Designing a minibinder against a PRD domain-containing protein

The target is a PRD domain-containing protein from Clostridiaceae, possibly just one domain of it: MEIYERLDILKMAGQISENTYEQVLRIIDYFNEEHLLQINEENGAMFITHLCIALRRMEQKEAIAGMEEEIYQEIRENSYYSRSKETLTHMEQLLGSTIPPEEKGYLMMHLCVLFEKTSAN

The starting binder is a 66-residue minibinder: SEEEEALAELAREIYREAIRKGIPLDDIEPFVAERAARAGESSMSSLYKVLERVLSRYFEEVMEAQ

This is the structural model for those sequences.
Amino acid sequence: MEIYERLDILKMAGQISENTYEQVLRIIDYFNEEHLLQINEENGAMFITHLCIALRRMEQKEAIAGMEEEIYQEIRENSYYSRSKETLTHMEQLLGSTIPPEEKGYLMMHLCVLFEKTSAN
Amino acid sequence: SEEEEALAELAREIYREAIRKGIPLDDIEPFVAERAARAGESSMSSLYKVLERVLSRYFEEVMEAQ
């Protein structure tokens, strides 16, 4: 399965809007262009699925409980923290909106893992 | 490994509970995080692994419903 097929399925199943679908495509292109990182099923299926759910919540103005502080501390200590934080800021620019604090912790976790998986070279 | 088997079992239990209680998709991540913490799985690594297994199951069911 390809990552674009995952997006197609989520949209066709009514799990994400057309707007969210297009936002995720722009984010995938951003990673390819600015990080030379081709998001695929092996490295990014979970990141893309989570991103879809988070963007859906943001579009519907739904809030969630934020991540526990102890896990935030581990994220701050992660080797990819600075790159992930910068990346998240660029994602806000692509989205044209601020990501709520309660979403940032989970997104930071996923970004750190994404960069860990793809930095083997 | 024994640790990964324990995380897989925990993820399966959490997923079954979410379905039984009708937990909406929008609430799944904090639901998983709370349950993992109660089970003693409060590190970033263990939370990610549990959540990965739960979200994979969610997507499989979305796909099957199509």
């Amino acid at each position: 399965m390809e990552i674009y097929e995952r997006l197609d399925i989520l949209k066709m199943a009514g799990q994400i809007s057309e707007n969210t679908y297009e936002q995720v495509l722009r984010i995938i292109d951003y990673f390819n262009e600015e990080h030379l990182l081709q998001i695929n099923e092996e490295n990014g299926a979970m990141f893309i699925t989570h991103l879809c759910i988070a963007l859906r919540r943001m579009e519907q103005k739904e809030a969630i409980a934020g991540m526990e502080e102890e896990i935030y501390q581990e994220i701050r200590e992660n080797s990819y923290y600075s790159r992930s934080k910068e990346t998240l800021t660029h994602m806000e620019q692509l989205l044209g909106s601020t990501i709520p604090p309660e979403e940032k912790g989970y997104l930071m976790m996923h970004l750190c893992v994404l960069f860990e998986k793809t930095s083997a070279n | 490994s024994e640790e990964e088997e324990a995380l897989a079992e925990l993820a399966r239990e959490i997923y079954r509970e979410a379905i039984r209680k009708g937990i909406p998709l929008d609430d799944i991540e904090p639901f998983v995080a709370e349950r993992a913490a109660r089970a003693g799985e409060s590190s970033m690594s263990s939370l990610y692994k549990v959540l990965e297994r739960v979200l994979s199951r969610y997507f499989e069911e979305v796909m099957e419903a199509q």

The site is mostly helical. The binder's third helix lies across the target's Ile9, Leu10, Met46, His50 and Met109, while its second helix and the preceding loop meet Ile53, Arg57, Ile64 and Tyr106. All structures and outcomes here are computed, and none has experimental support.

Can L55M, in the binder's third helix, be regarded as beneficial for engaging the target? No, it is predicted to be inconsequential. Leucine touches the target's Met46 and His50, whereas methionine keeps only Met46. Elsewhere, the binder's Tyr58 loses some packing and its Glu29 gains a hydrogen bond to the target's His110, perhaps evening things out. Leucine stays.

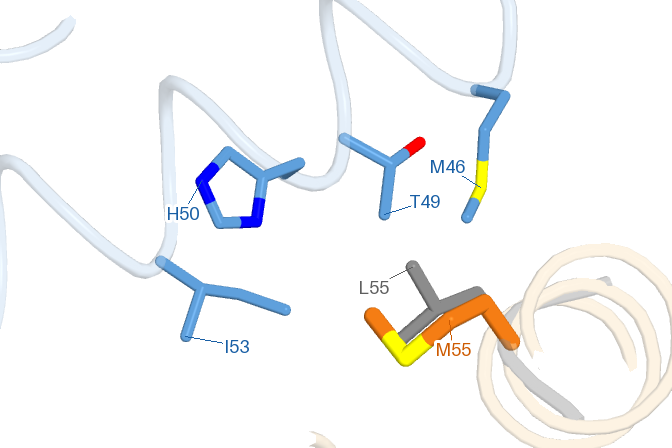
L55M beside the target's Met46, Thr49, His50 and Ile53, with the old side chain gray, the new one orange and target residues blue. Dashes in these pictures mark polar contacts in a single prediction; some don't hold up in repeat predictions, and the text doesn't count them.

Is E29V, in the second helix, expected to increase affinity? No, no change is expected. Glutamate hydrogen-bonds to the target's His50 and forms a salt bridge with Arg57. Valine can do neither, but it rests against His50 and Tyr106, and that nonpolar contact may compensate. Glutamate is kept.

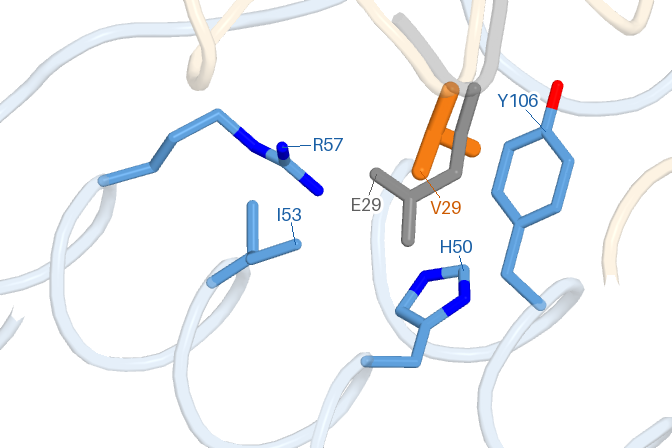
E29V with the target's His50, Ile53, Arg57 and Tyr106.

Is the D27Q mutant a stronger or weaker binder than the best design so far? Stronger, by prediction. In the loop before the second helix, aspartate only grazes the target's Ile64. The longer, neutral glutamine hydrogen-bonds to the backbone of the target's Ala63. Either that bond or the removal of a negative charge could be helping, and the edit is carried forward.

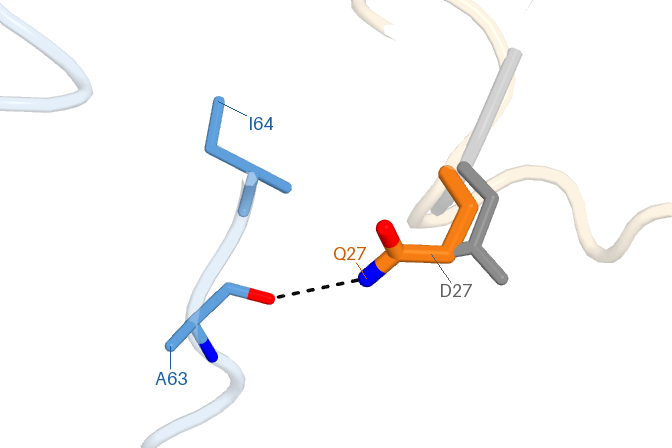
D27Q with the target's Ala63 and Ile64.

Can Q27R, A33G and L55Y together be regarded as beneficial? No, they are predicted to be highly detrimental. Arginine trades the backbone hydrogen bond for contact with the target's Ile64. Glycine gives up alanine's contact with Tyr106 and may loosen the second helix. Tyrosine leaves the target's Met46 for Thr49 and Ile53, and hydrogen-bonds to His50. We cannot divide the blame from this mutant, and none of its edits is kept.

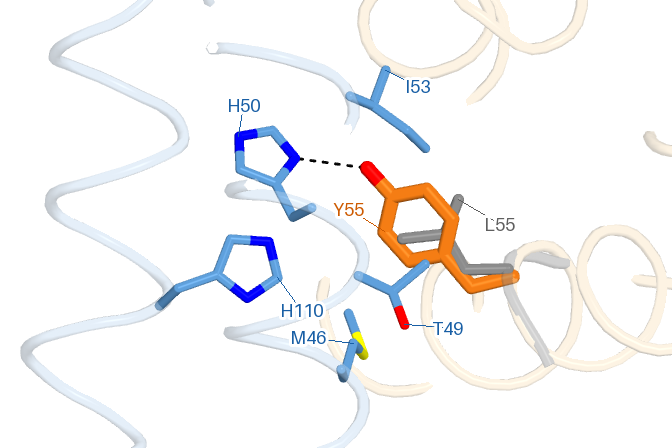
L55Y with the target's Met46, Thr49, His50, Ile53 and His110.

Is E52L, in the third helix, expected to increase affinity? No, a decrease is expected. Either side chain leans on the target's Met46, but only glutamate can form the salt bridge with Lys117. Losing that pairing is the likely cost, although the binder's Tyr58 also slips off the target's Leu10. Glutamate stays.

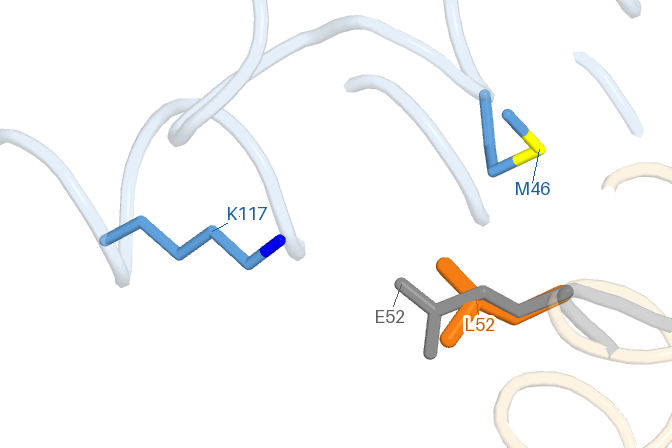
E52L with the target's Met46 and Lys117.

Does F59I, further along that helix, make a stronger or weaker binder? Neither, it is predicted to be about on par. The phenylalanine ring spreads over the target's Met1, Arg6, Ile9 and Leu10, while the smaller isoleucine touches Thr49 instead. The binder's Leu55 picks up Thr49 and its Met63 picks up Arg6, which may offset the losses. Phenylalanine remains.

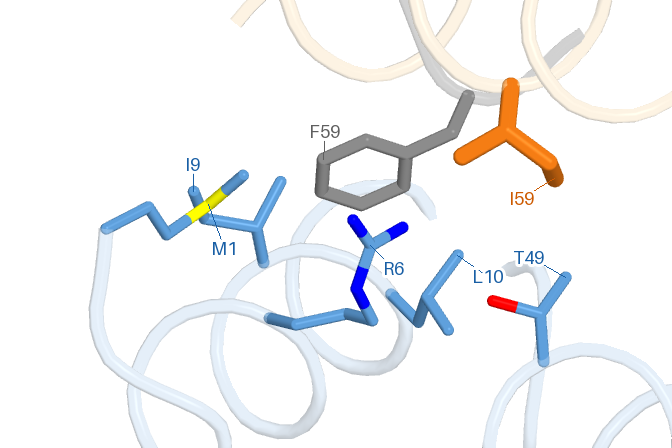
F59I with the target's Met1, Arg6, Ile9, Leu10 and Thr49.

Can I19K, P30A and R35K be regarded as beneficial? No, the combination is computed to be detrimental. Positions 19 and 35, in the first and second helices, have no lasting target contact before or after, and alanine at 30 touches the target's Ile64 as proline does. The binder's Asp26 does lose its salt bridge with the target's Arg56. An indirect effect on the binder's shape is possible, but the contacts single out no edit, and all are discarded.

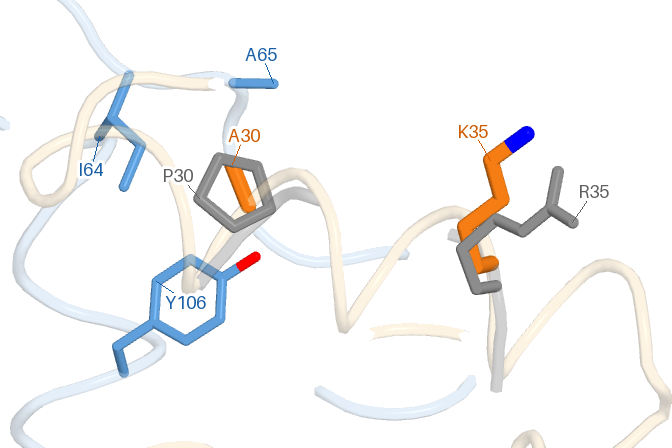
P30A and R35K with the target's Ile64, Ala65 and Tyr106.

Are A33L, M44L and M63A expected to increase affinity? Yes, an increase is expected. Leucine at 33 extends beyond alanine's reach, touching the target's Met109 as well as Tyr106. Early in the third helix, leucine at 44 keeps Met109 and exchanges Glu74 and Ile75 for Asn78. Near that helix's end, alanine at 63 keeps Ile9 but loses Met1.

The binder's Glu29 and Tyr48 also gain hydrogen bonds to the target's His110, while salt bridges to Arg56 and Arg57 disappear. Better packing around Tyr106 and Met109 is a plausible explanation, though no edit can claim the credit alone. This mutant becomes the best design so far.

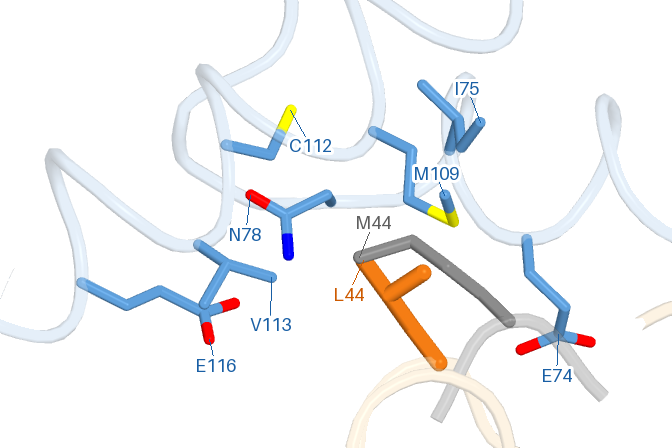
M44L with the target's Glu74, Ile75, Asn78, Met109, Cys112, Val113 and Glu116.

Is the mutant with S42A, F59P and Q66E stronger or weaker? Much weaker, the prediction says. Loop position 42 only brushes the target's Glu74 either way. Proline at 59 retains just Arg6 from phenylalanine's patch, and glutamate at the binder's tail loses glutamine's contact with Ala13. Proline disrupts helical hydrogen bonding, so it is the natural suspect, but it is not tested alone. These edits are dropped.

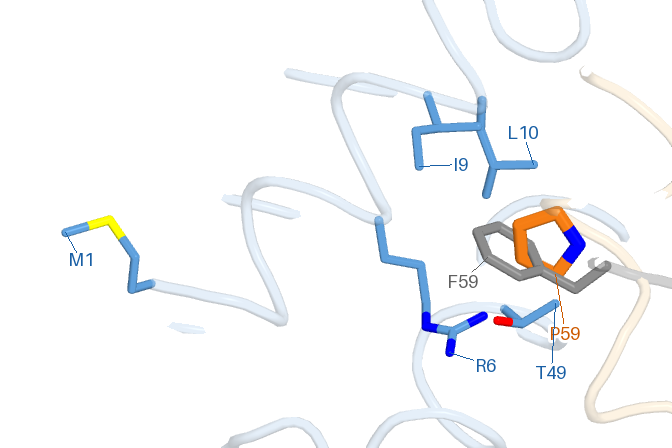
F59P with the target's Met1, Arg6, Ile9, Leu10 and Thr49.

Can L25F, in the loop before the second helix, be regarded as beneficial? No, it is modelled as inconsequential. Leucine and phenylalanine both sit against the target's Ile53, and the larger ring finds no new partner. Leucine seems to be enough, and it stays.

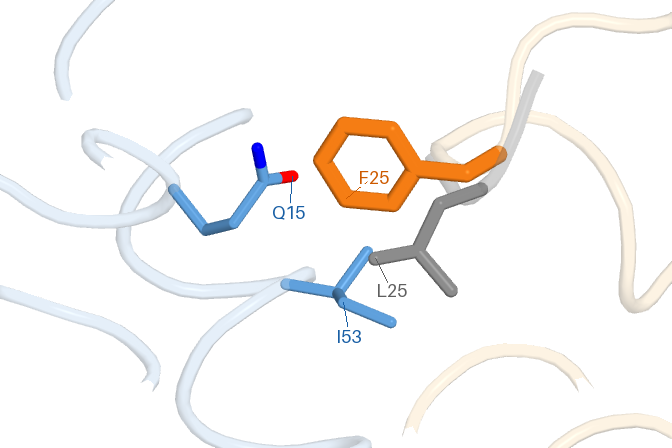
L25F with the target's Gln15 and Ile53.

Is L47F, in the third helix, expected to increase affinity? No, a decrease is expected. Leucine now touches the target's Ile71, whereas phenylalanine lies against Tyr106 and Met109. The binder's Leu33 loses those same partners, and its Pro30 loses Tyr106. The ring appears to displace its neighbors from a patch they already cover, so leucine is retained.

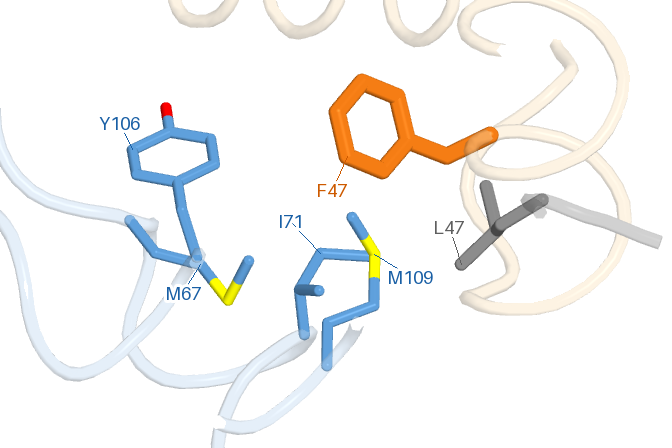
L47F with the target's Met67, Ile71, Tyr106 and Met109.

Is the loop mutant D26T a stronger or weaker binder? Neither, it is computed to be about level. Aspartate sits near the like charge of the target's Glu62. Threonine hydrogen-bonds to Glu62, keeps the backbone hydrogen bond with Arg57, and nestles against Ile53 and Arg56. The contacts look better and so do not explain the tie. Aspartate stays.

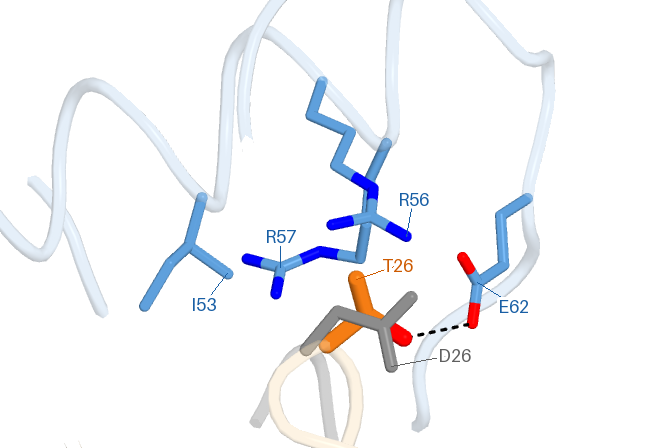
D26T with the target's Ile53, Arg56, Arg57 and Glu62.

Can E29K be regarded as beneficial? No, it is predicted to be severely detrimental. The binder's glutamate now hydrogen-bonds to the target's His50 and His110. Lysine keeps the His50 bond and the packing but loses His110. Since valine was tolerated earlier without such bonds, the likelier problem is a positive charge near the target's Arg57. The edit is rejected.

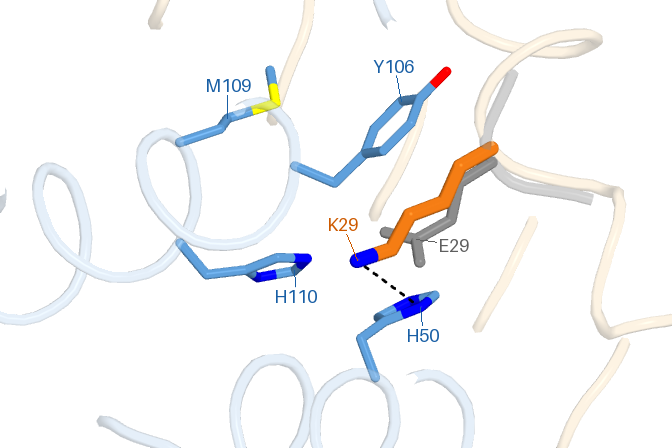
E29K with the target's His50, Tyr106, Met109 and His110.

Is Q27R on its own expected to increase affinity? Yes, an increase is expected. Arginine gives up glutamine's hydrogen bond to the target's Ala63 backbone and holds no steady contact, so its own contacts offer no explanation. Elsewhere, the binder's Tyr48 and Leu51 regain the target's Met46, and its Leu25 reaches Gln15.

The progression from aspartate through glutamine to arginine suggests that this loop benefits from more positive charge, perhaps because the target's Glu62 is nearby. It also casts suspicion on A33G or L55Y in the earlier combination, although the surrounding design has since changed. Arginine is carried forward.

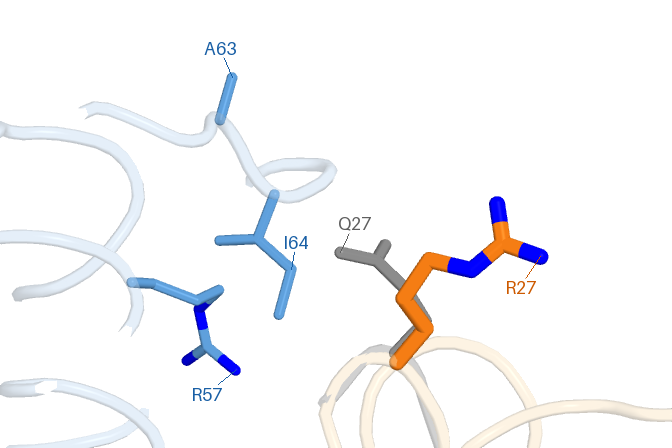
Q27R with the target's Arg57, Ala63 and Ile64.

Does D26E give a stronger or weaker binder than the best design so far? Weaker, by prediction. Glutamate keeps the backbone hydrogen bond with the target's Arg57 and no longer sits close to Glu62, but the binder's Leu25 loses the target's Gln15. Given that threonine was tolerated, this loop position may prefer a short side chain. Aspartate remains.

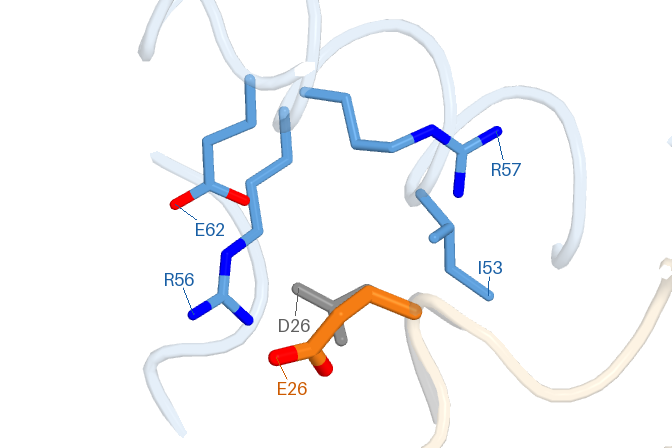
D26E with the target's Ile53, Arg56, Arg57 and Glu62.

Can E29Q be regarded as beneficial? No, it is predicted to be detrimental. Glutamine preserves the hydrogen bonds to the target's His50 and His110 and adds contact with Tyr106, while the binder's Leu51 loses the target's Met46 and Met109. The missing negative charge may matter, but valine managed without it in the starting design, so the explanation is incomplete. Glutamate is kept.

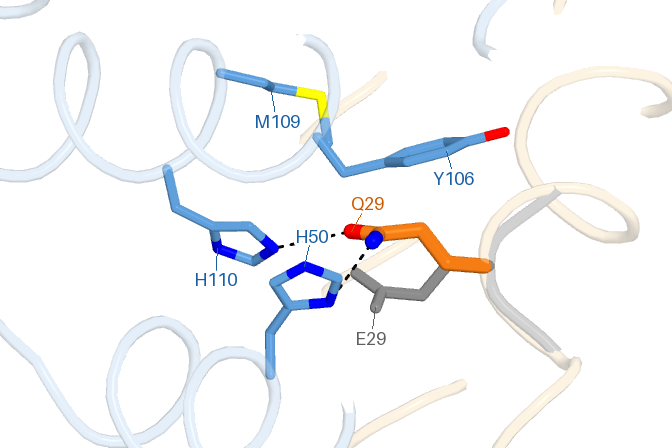
E29Q with the target's His50, Tyr106, Met109 and His110.

The best design overall carries D27R, A33L, M44L and M63A, and is predicted to bind far better than the start, with a confidently modelled interface: SEEEEALAELAREIYREAIRKGIPLDRIEPFVLERAARAGESSLSSLYKVLERVLSRYFEEVAEAQ

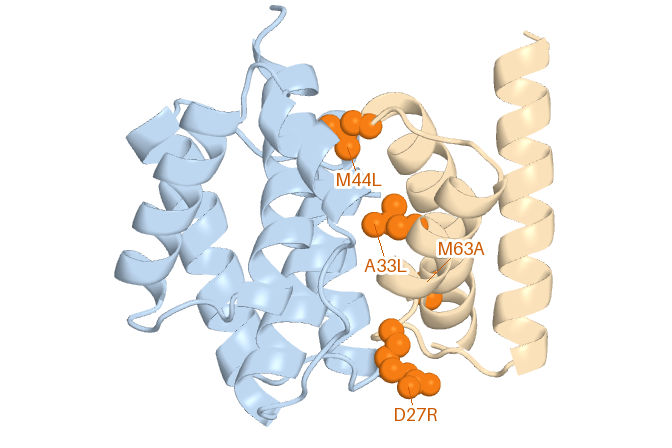
The whole final complex, with the target pale blue, the binder pale orange and side chains that differ from the start as orange spheres.

So what does this target want? The predictions favor a nonpolar center, with the binder's Leu33, Leu44, Tyr48, Leu51 and Leu55 covering the target's Met46, Tyr106 and Met109, and Leu47 against Ile71. Leu33 and Leu44 are supported only as a group with the binder's Ala63. At the far end of the third helix, Phe59 covers the target's Ile9 and Leu10, though isoleucine does about as well.

Among the binder's polar positions, the predictions favor glutamate at 29 facing the target's His50 and His110, glutamate at 52 paired with Lys117, a short side chain at 26 and arginine at 27. They argue against lysine or glutamine at 29, leucine at 52, glutamate at 26 and an aromatic ring at 47. Less certainly, because those edits came in groups, they warn against glycine at 33, tyrosine at 55 and proline at 59.